The target is a DUF721 domain-containing protein from the Bacteroidota/Chlorobiota group.

Target sequence: MPADGPRPLGEVLKEVIDELGVQEEVDEARVVETWASLAGEKINSVTESAWMKGSTLYVKITSAAWRQELHMNRRKWRDRLNGALEAELVDEIVFR

Starting nanobody, numbered sequentially along the chain: EVQLVESGGGLVQAGGSLRLSCVASGITLDDNMMAWYRQPPGNERDWVATIGTSLIDYADSVKGRFTVSRDNAKNTLYLQMNSLEPEDTATYYCWDFDNDIWGQGTLVTVSS

All structures and binding effects described here are computed predictions, not measurements.

## Candidate 1: Ser54→Gly

Ser54→Gly, in the binder's CDR2, is predicted to be harmless. Serine hydrogen-bonds to target Glu69 through both backbone and side chain, and glycine keeps only the backbone bond. The hydroxyl therefore seems dispensable, but the starting design remains the parent.

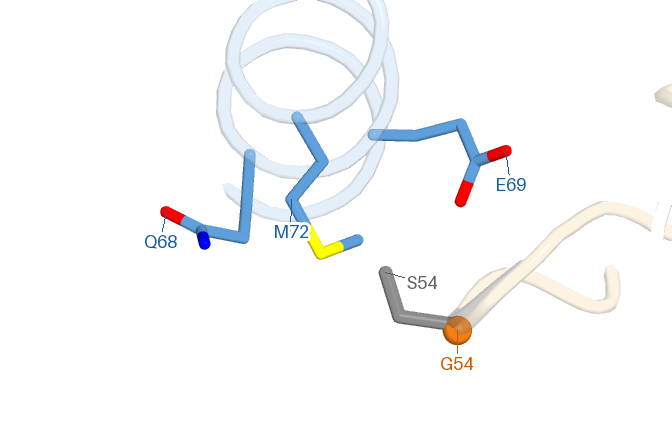
Ser54→Gly near target Gln68, Glu69 and Met72, with the old side chain gray, the new one orange and target residues blue. Only one of the repeated predictions is pictured each time, with dashes for its possible hydrogen bonds; only those that persist from model to model count as bonds in the text.

## Candidate 2: Asp100→Met

With Asp100→Met in CDR3, predicted binding is stronger. The binder gives up a salt bridge with target Arg80 and instead packs against target Leu38. Covering a nonpolar side chain may be worth more here than an ion pair, which must compete with water. This candidate becomes the parent.

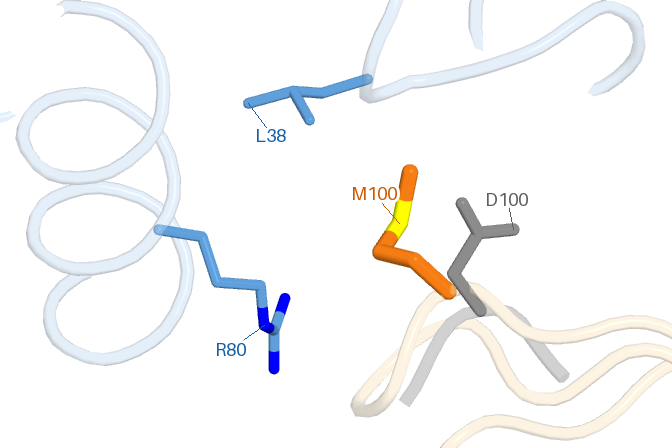
Asp100→Met with target Leu38 and Arg80.

## Candidate 3: Gly52→Tyr

The Gly52→Tyr variant is expected to be a much weaker binder. The parent's CDR2 glycine only grazes target Glu69, and tyrosine yields no reliable model of the complex. A small contact need not mean spare room: the ring may crowd the interface or distort the loop. Gly52 stays.

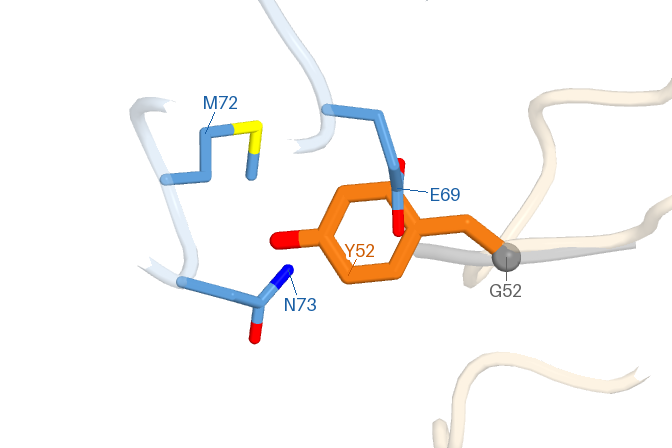
Gly52→Tyr laid onto the parent's pose, with target Glu69, Met72 and Asn73.

## Candidate 4: Thr50→Ala

Thr50→Ala in CDR2 is predicted to be helpful. Both residues pack against target Trp66, but with alanine the binder's framework Trp47 reaches it too. Trimming the branched, polar threonine plausibly lets the target's ring settle among nonpolar neighbours. Ala50 is carried forward.

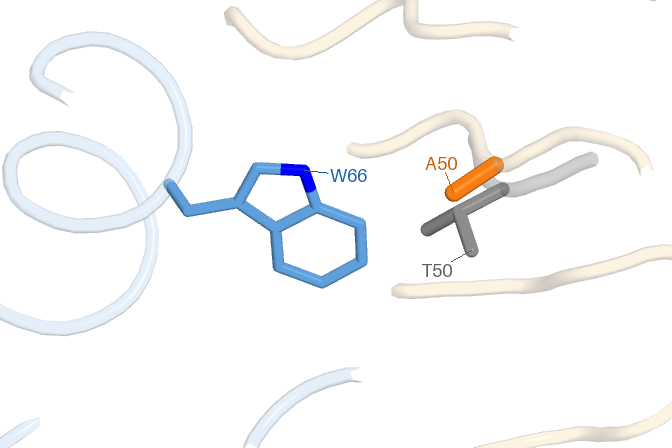
Thr50→Ala with target Trp66.

## Candidate 5: Leu55→Phe

Leu55→Phe makes predicted binding much weaker. Like leucine, phenylalanine lies against target Ala65, Trp66 and Glu69, but its backbone hydrogen bond to Glu69 is gone, as is the side-chain bond from binder Ser54. The larger ring probably shifts CDR2 out of alignment with the glutamate. The parent keeps Leu55.

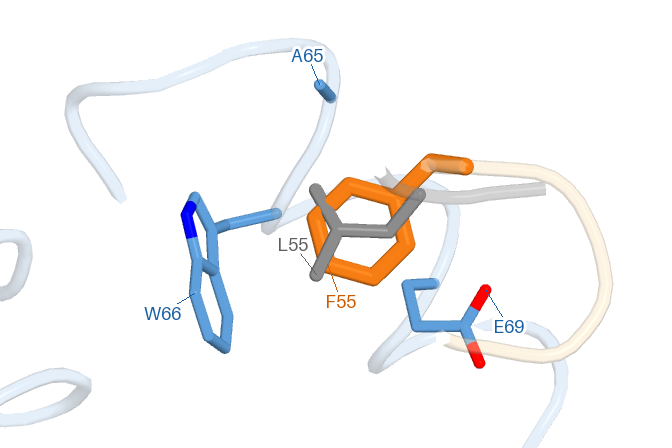
Leu55→Phe with target Ala65, Trp66 and Glu69.

## Candidate 6: Leu55→Lys

The Leu55→Lys candidate is predicted to bind far worse, and it cannot be placed on the target with confidence. A positive charge near target Glu69 might look attractive, but lysine is likely a poor substitute for leucine's compact, nonpolar fit against Ala65 and Trp66. The change is dropped.

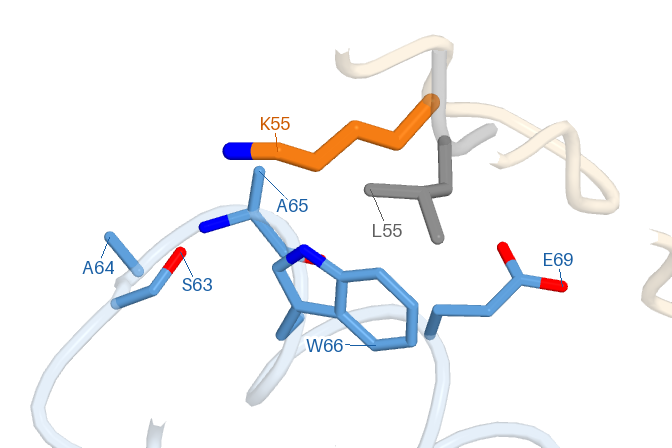
Leu55→Lys laid onto the parent's pose, with target Ala65, Trp66 and Glu69.

## Candidate 7: Met100→Asp

Met100→Asp, which restores the starting residue, is predicted to be very harmful. In this parent, methionine touches both Leu38 and Arg80 of the target. Aspartate touches only Arg80, without re-forming the salt bridge, although binder Phe97 gains a backbone hydrogen bond to that arginine. The result again suggests that covering Leu38 matters, and Met100 stays.

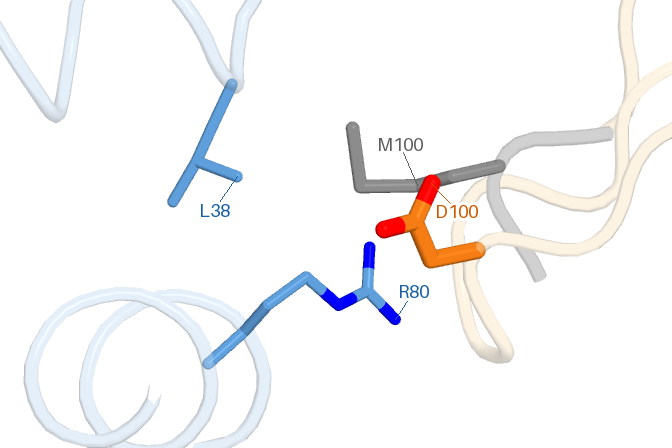
Met100→Asp with target Leu38 and Arg80.

## Candidate 8: Gly52→Arg

With Gly52→Arg, predicted binding is far weaker. Glycine's light touch on target Glu69 gives way to an uncertain pose, even though arginine could in principle pair with that glutamate. Since tyrosine fares similarly, bulk or the loss of glycine's backbone freedom is a likelier cause than charge. The parent is unchanged.

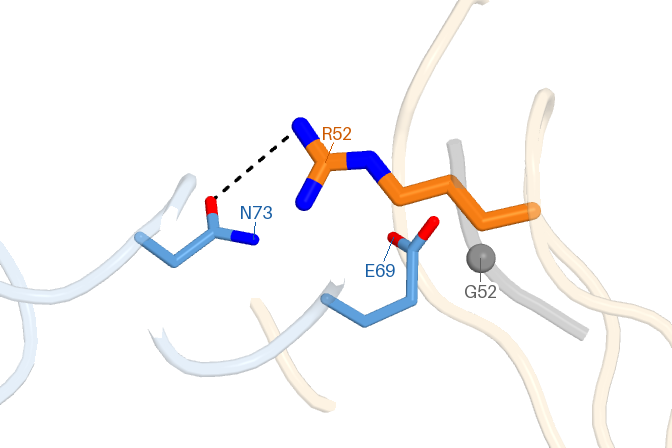
Gly52→Arg with target Glu69 and Asn73.

## Candidate 9: Leu55→Tyr

Leu55→Tyr is expected to give a much weaker binder. No dependable pose emerges to replace leucine's contacts with target Ala65, Trp66 and Glu69. Taken with phenylalanine, this suggests that the site suits a branched aliphatic side chain better than an aromatic ring. Leucine is retained.

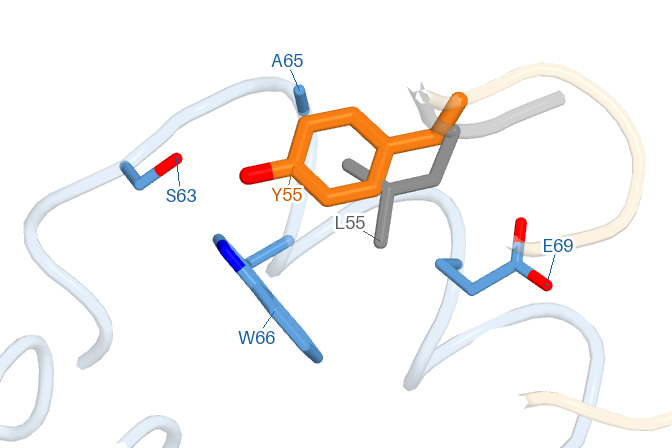
Leu55→Tyr with target Ser63, Ala65, Trp66 and Glu69.

## Candidate 10: Asp98→Leu

The CDR3 variant Asp98→Leu is predicted to bind better. The salt bridge with target Lys76 is replaced by packing against Asn73, Lys76 and Trp77, while a backbone hydrogen bond to Arg80 persists. Lysine has a long hydrocarbon stem, so this patch, with its tryptophan, is probably more welcoming to leucine than its charge implies. Leu98 joins the parent.

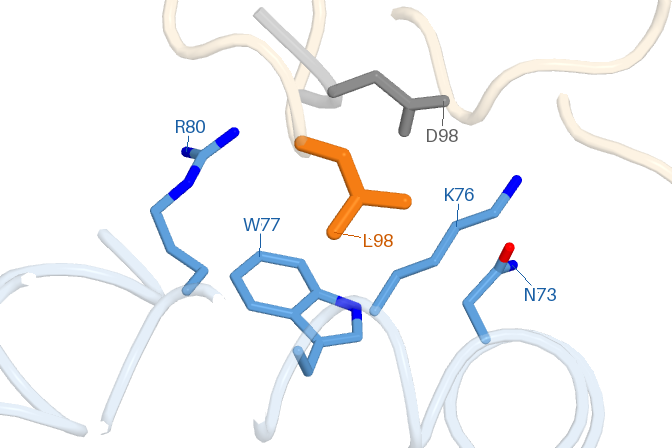
Asp98→Leu with target Asn73, Lys76, Trp77 and Arg80.

## Candidate 11: Met33→Tyr

Met33→Tyr in CDR1 is predicted to be strongly harmful. Methionine rests on target Trp66, Glu69 and Leu70, whereas tyrosine keeps Trp66 and exchanges the other two for Ile43 and Trp77. Binder Phe97 loses its contacts with Ile43 and Trp66, and binder Trp47 also leaves Trp66.

The ring appears to displace its own neighbours, a cost that a new hydrogen bond from binder Thr53 to target Asn73 does not offset. Met33 stays.

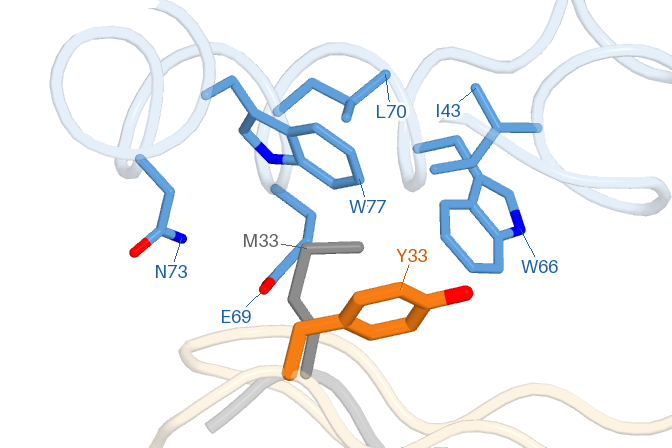
Met33→Tyr with target Ile43, Trp66, Glu69, Leu70 and Trp77.

## Candidate 12: Ser54→Thr + Trp95→Tyr

Together, Ser54→Thr + Trp95→Tyr are expected to make a stronger binder. Threonine preserves both hydrogen bonds to target Glu69 and, with its extra methyl group, adds packing against Met72. Position 95 in CDR3 has no lasting target contact with either residue, though it could influence the loop's shape. Neither change is tested alone, so the credit cannot be divided. Both are carried forward.

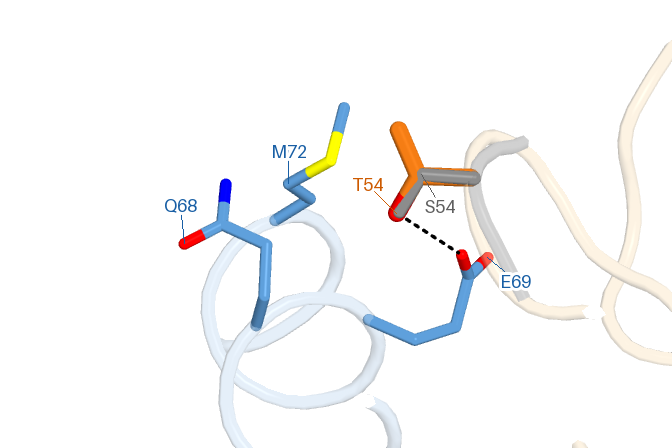
Ser54→Thr with target Gln68, Glu69 and Met72.

## Candidate 13: Gly52→Tyr

On the current parent, Gly52→Tyr is again predicted to bind far worse. Where glycine brushes target Glu69, tyrosine leaves the binding arrangement unresolved. The changes adopted since candidate 3 apparently do nothing to accommodate a ring here, and glycine is kept.

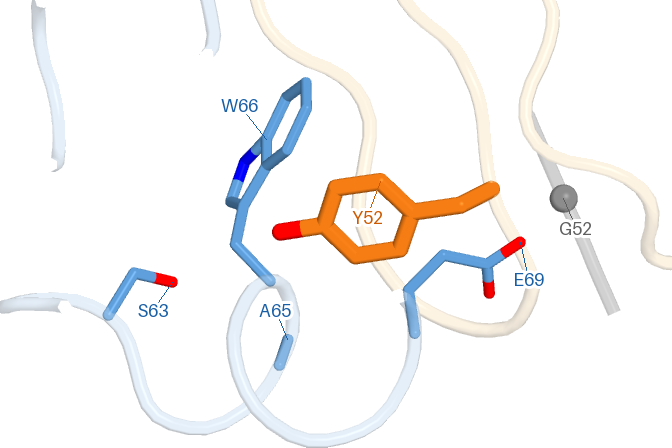
Gly52→Tyr with target Ser63, Ala65, Trp66 and Glu69.

## Candidate 14: Met33→Ile + Thr53→Ser

For Met33→Ile + Thr53→Ser, predicted binding is weaker. Isoleucine still meets target Trp66 and Glu69 but misses Leu70. Serine, in CDR2, keeps the backbone hydrogen bond to Glu69 but loses Met72. Elsewhere, binder Trp47 parts from target Trp66, and binder Leu98 from target Asn73.

Target Lys42 gains a salt bridge with binder Asp57 and a contact with binder Phe97, apparently too little to repay the lost packing. Either change could be responsible, and neither is kept.

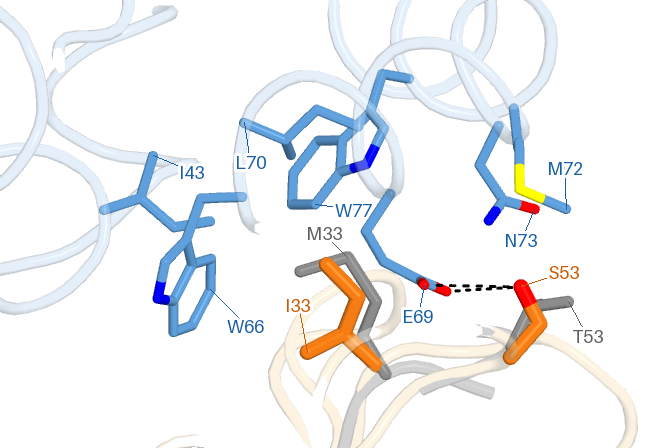
Met33→Ile + Thr53→Ser with target Trp66, Glu69, Leu70 and Met72.

## Candidate 15: Thr53→Tyr

Thr53→Tyr leaves predicted binding about the same. Tyrosine makes the same backbone hydrogen bond to target Glu69 and also packs against Met72. Unlike position 52 next door, this position seems to have room for a ring, though the ring finds no new partner. The parent keeps threonine.

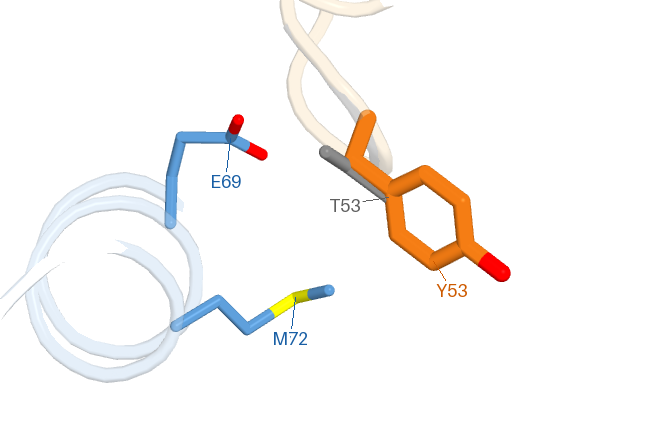
Thr53→Tyr with target Glu69 and Met72.

## Candidate 16: Leu55→Pro

The Leu55→Pro variant is expected to be a weaker binder. Proline makes no steady contact, and binder Ile56 takes over the packing against target Ala65, Trp66 and Glu69. Binder Thr54 loses both hydrogen bonds to Glu69, and binder Thr53 loses target Met72. Proline restricts the backbone and has no amide hydrogen to donate, which plausibly explains the rearranged loop. The change is not adopted.

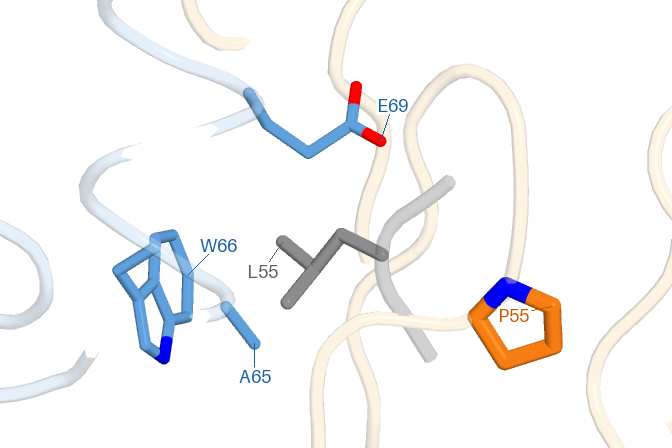
Leu55→Pro with target Ala65, Trp66 and Glu69.

## The final design

The best design is candidate 12, which differs from the start by Thr50→Ala + Ser54→Thr + Trp95→Tyr + Asp98→Leu + Asp100→Met. It is predicted to bind far better than the starting nanobody, and its interface is modelled with confidence.

Final sequence: EVQLVESGGGLVQAGGSLRLSCVASGITLDDNMMAWYRQPPGNERDWVAAIGTTLIDYADSVKGRFTVSRDNAKNTLYLQMNSLEPEDTATYYCYDFLNMIWGQGTLVTVSS

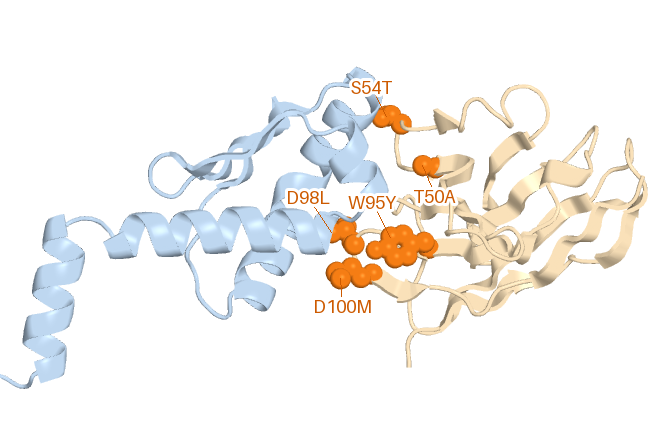
The whole final complex, with the target pale blue, the binder pale orange and side chains that differ from the start as orange spheres.

## What this target wants

The predictions favor close, mostly nonpolar packing on the target's helices, centred on Trp66. Binder Met33, Trp47, Ala50, Leu55 and Phe97 surround that ring, and Asp57 hydrogen-bonds to it. Position 50 does better when small, position 55 prefers leucine to every alternative tried, and position 33 appears to suit a flexible methionine that reaches target Leu70.

Target Glu69 anchors CDR2 through backbone hydrogen bonds from binder positions 53, 54 and 55. Preserving the loop's shape seems to matter more than any one hydroxyl. Position 52 is best left as glycine, while position 53 accepts threonine or tyrosine, and threonine at 54 helps cover target Met72.

In CDR3, the predictions favor hydrophobic side chains over the starting salt bridges: leucine at 98 against target Asn73, Lys76 and Trp77, and methionine at 100 against target Leu38. They argue against aspartate at those two positions, large residues at 52, tyrosine at 33, and aromatic rings, lysine or proline at 55.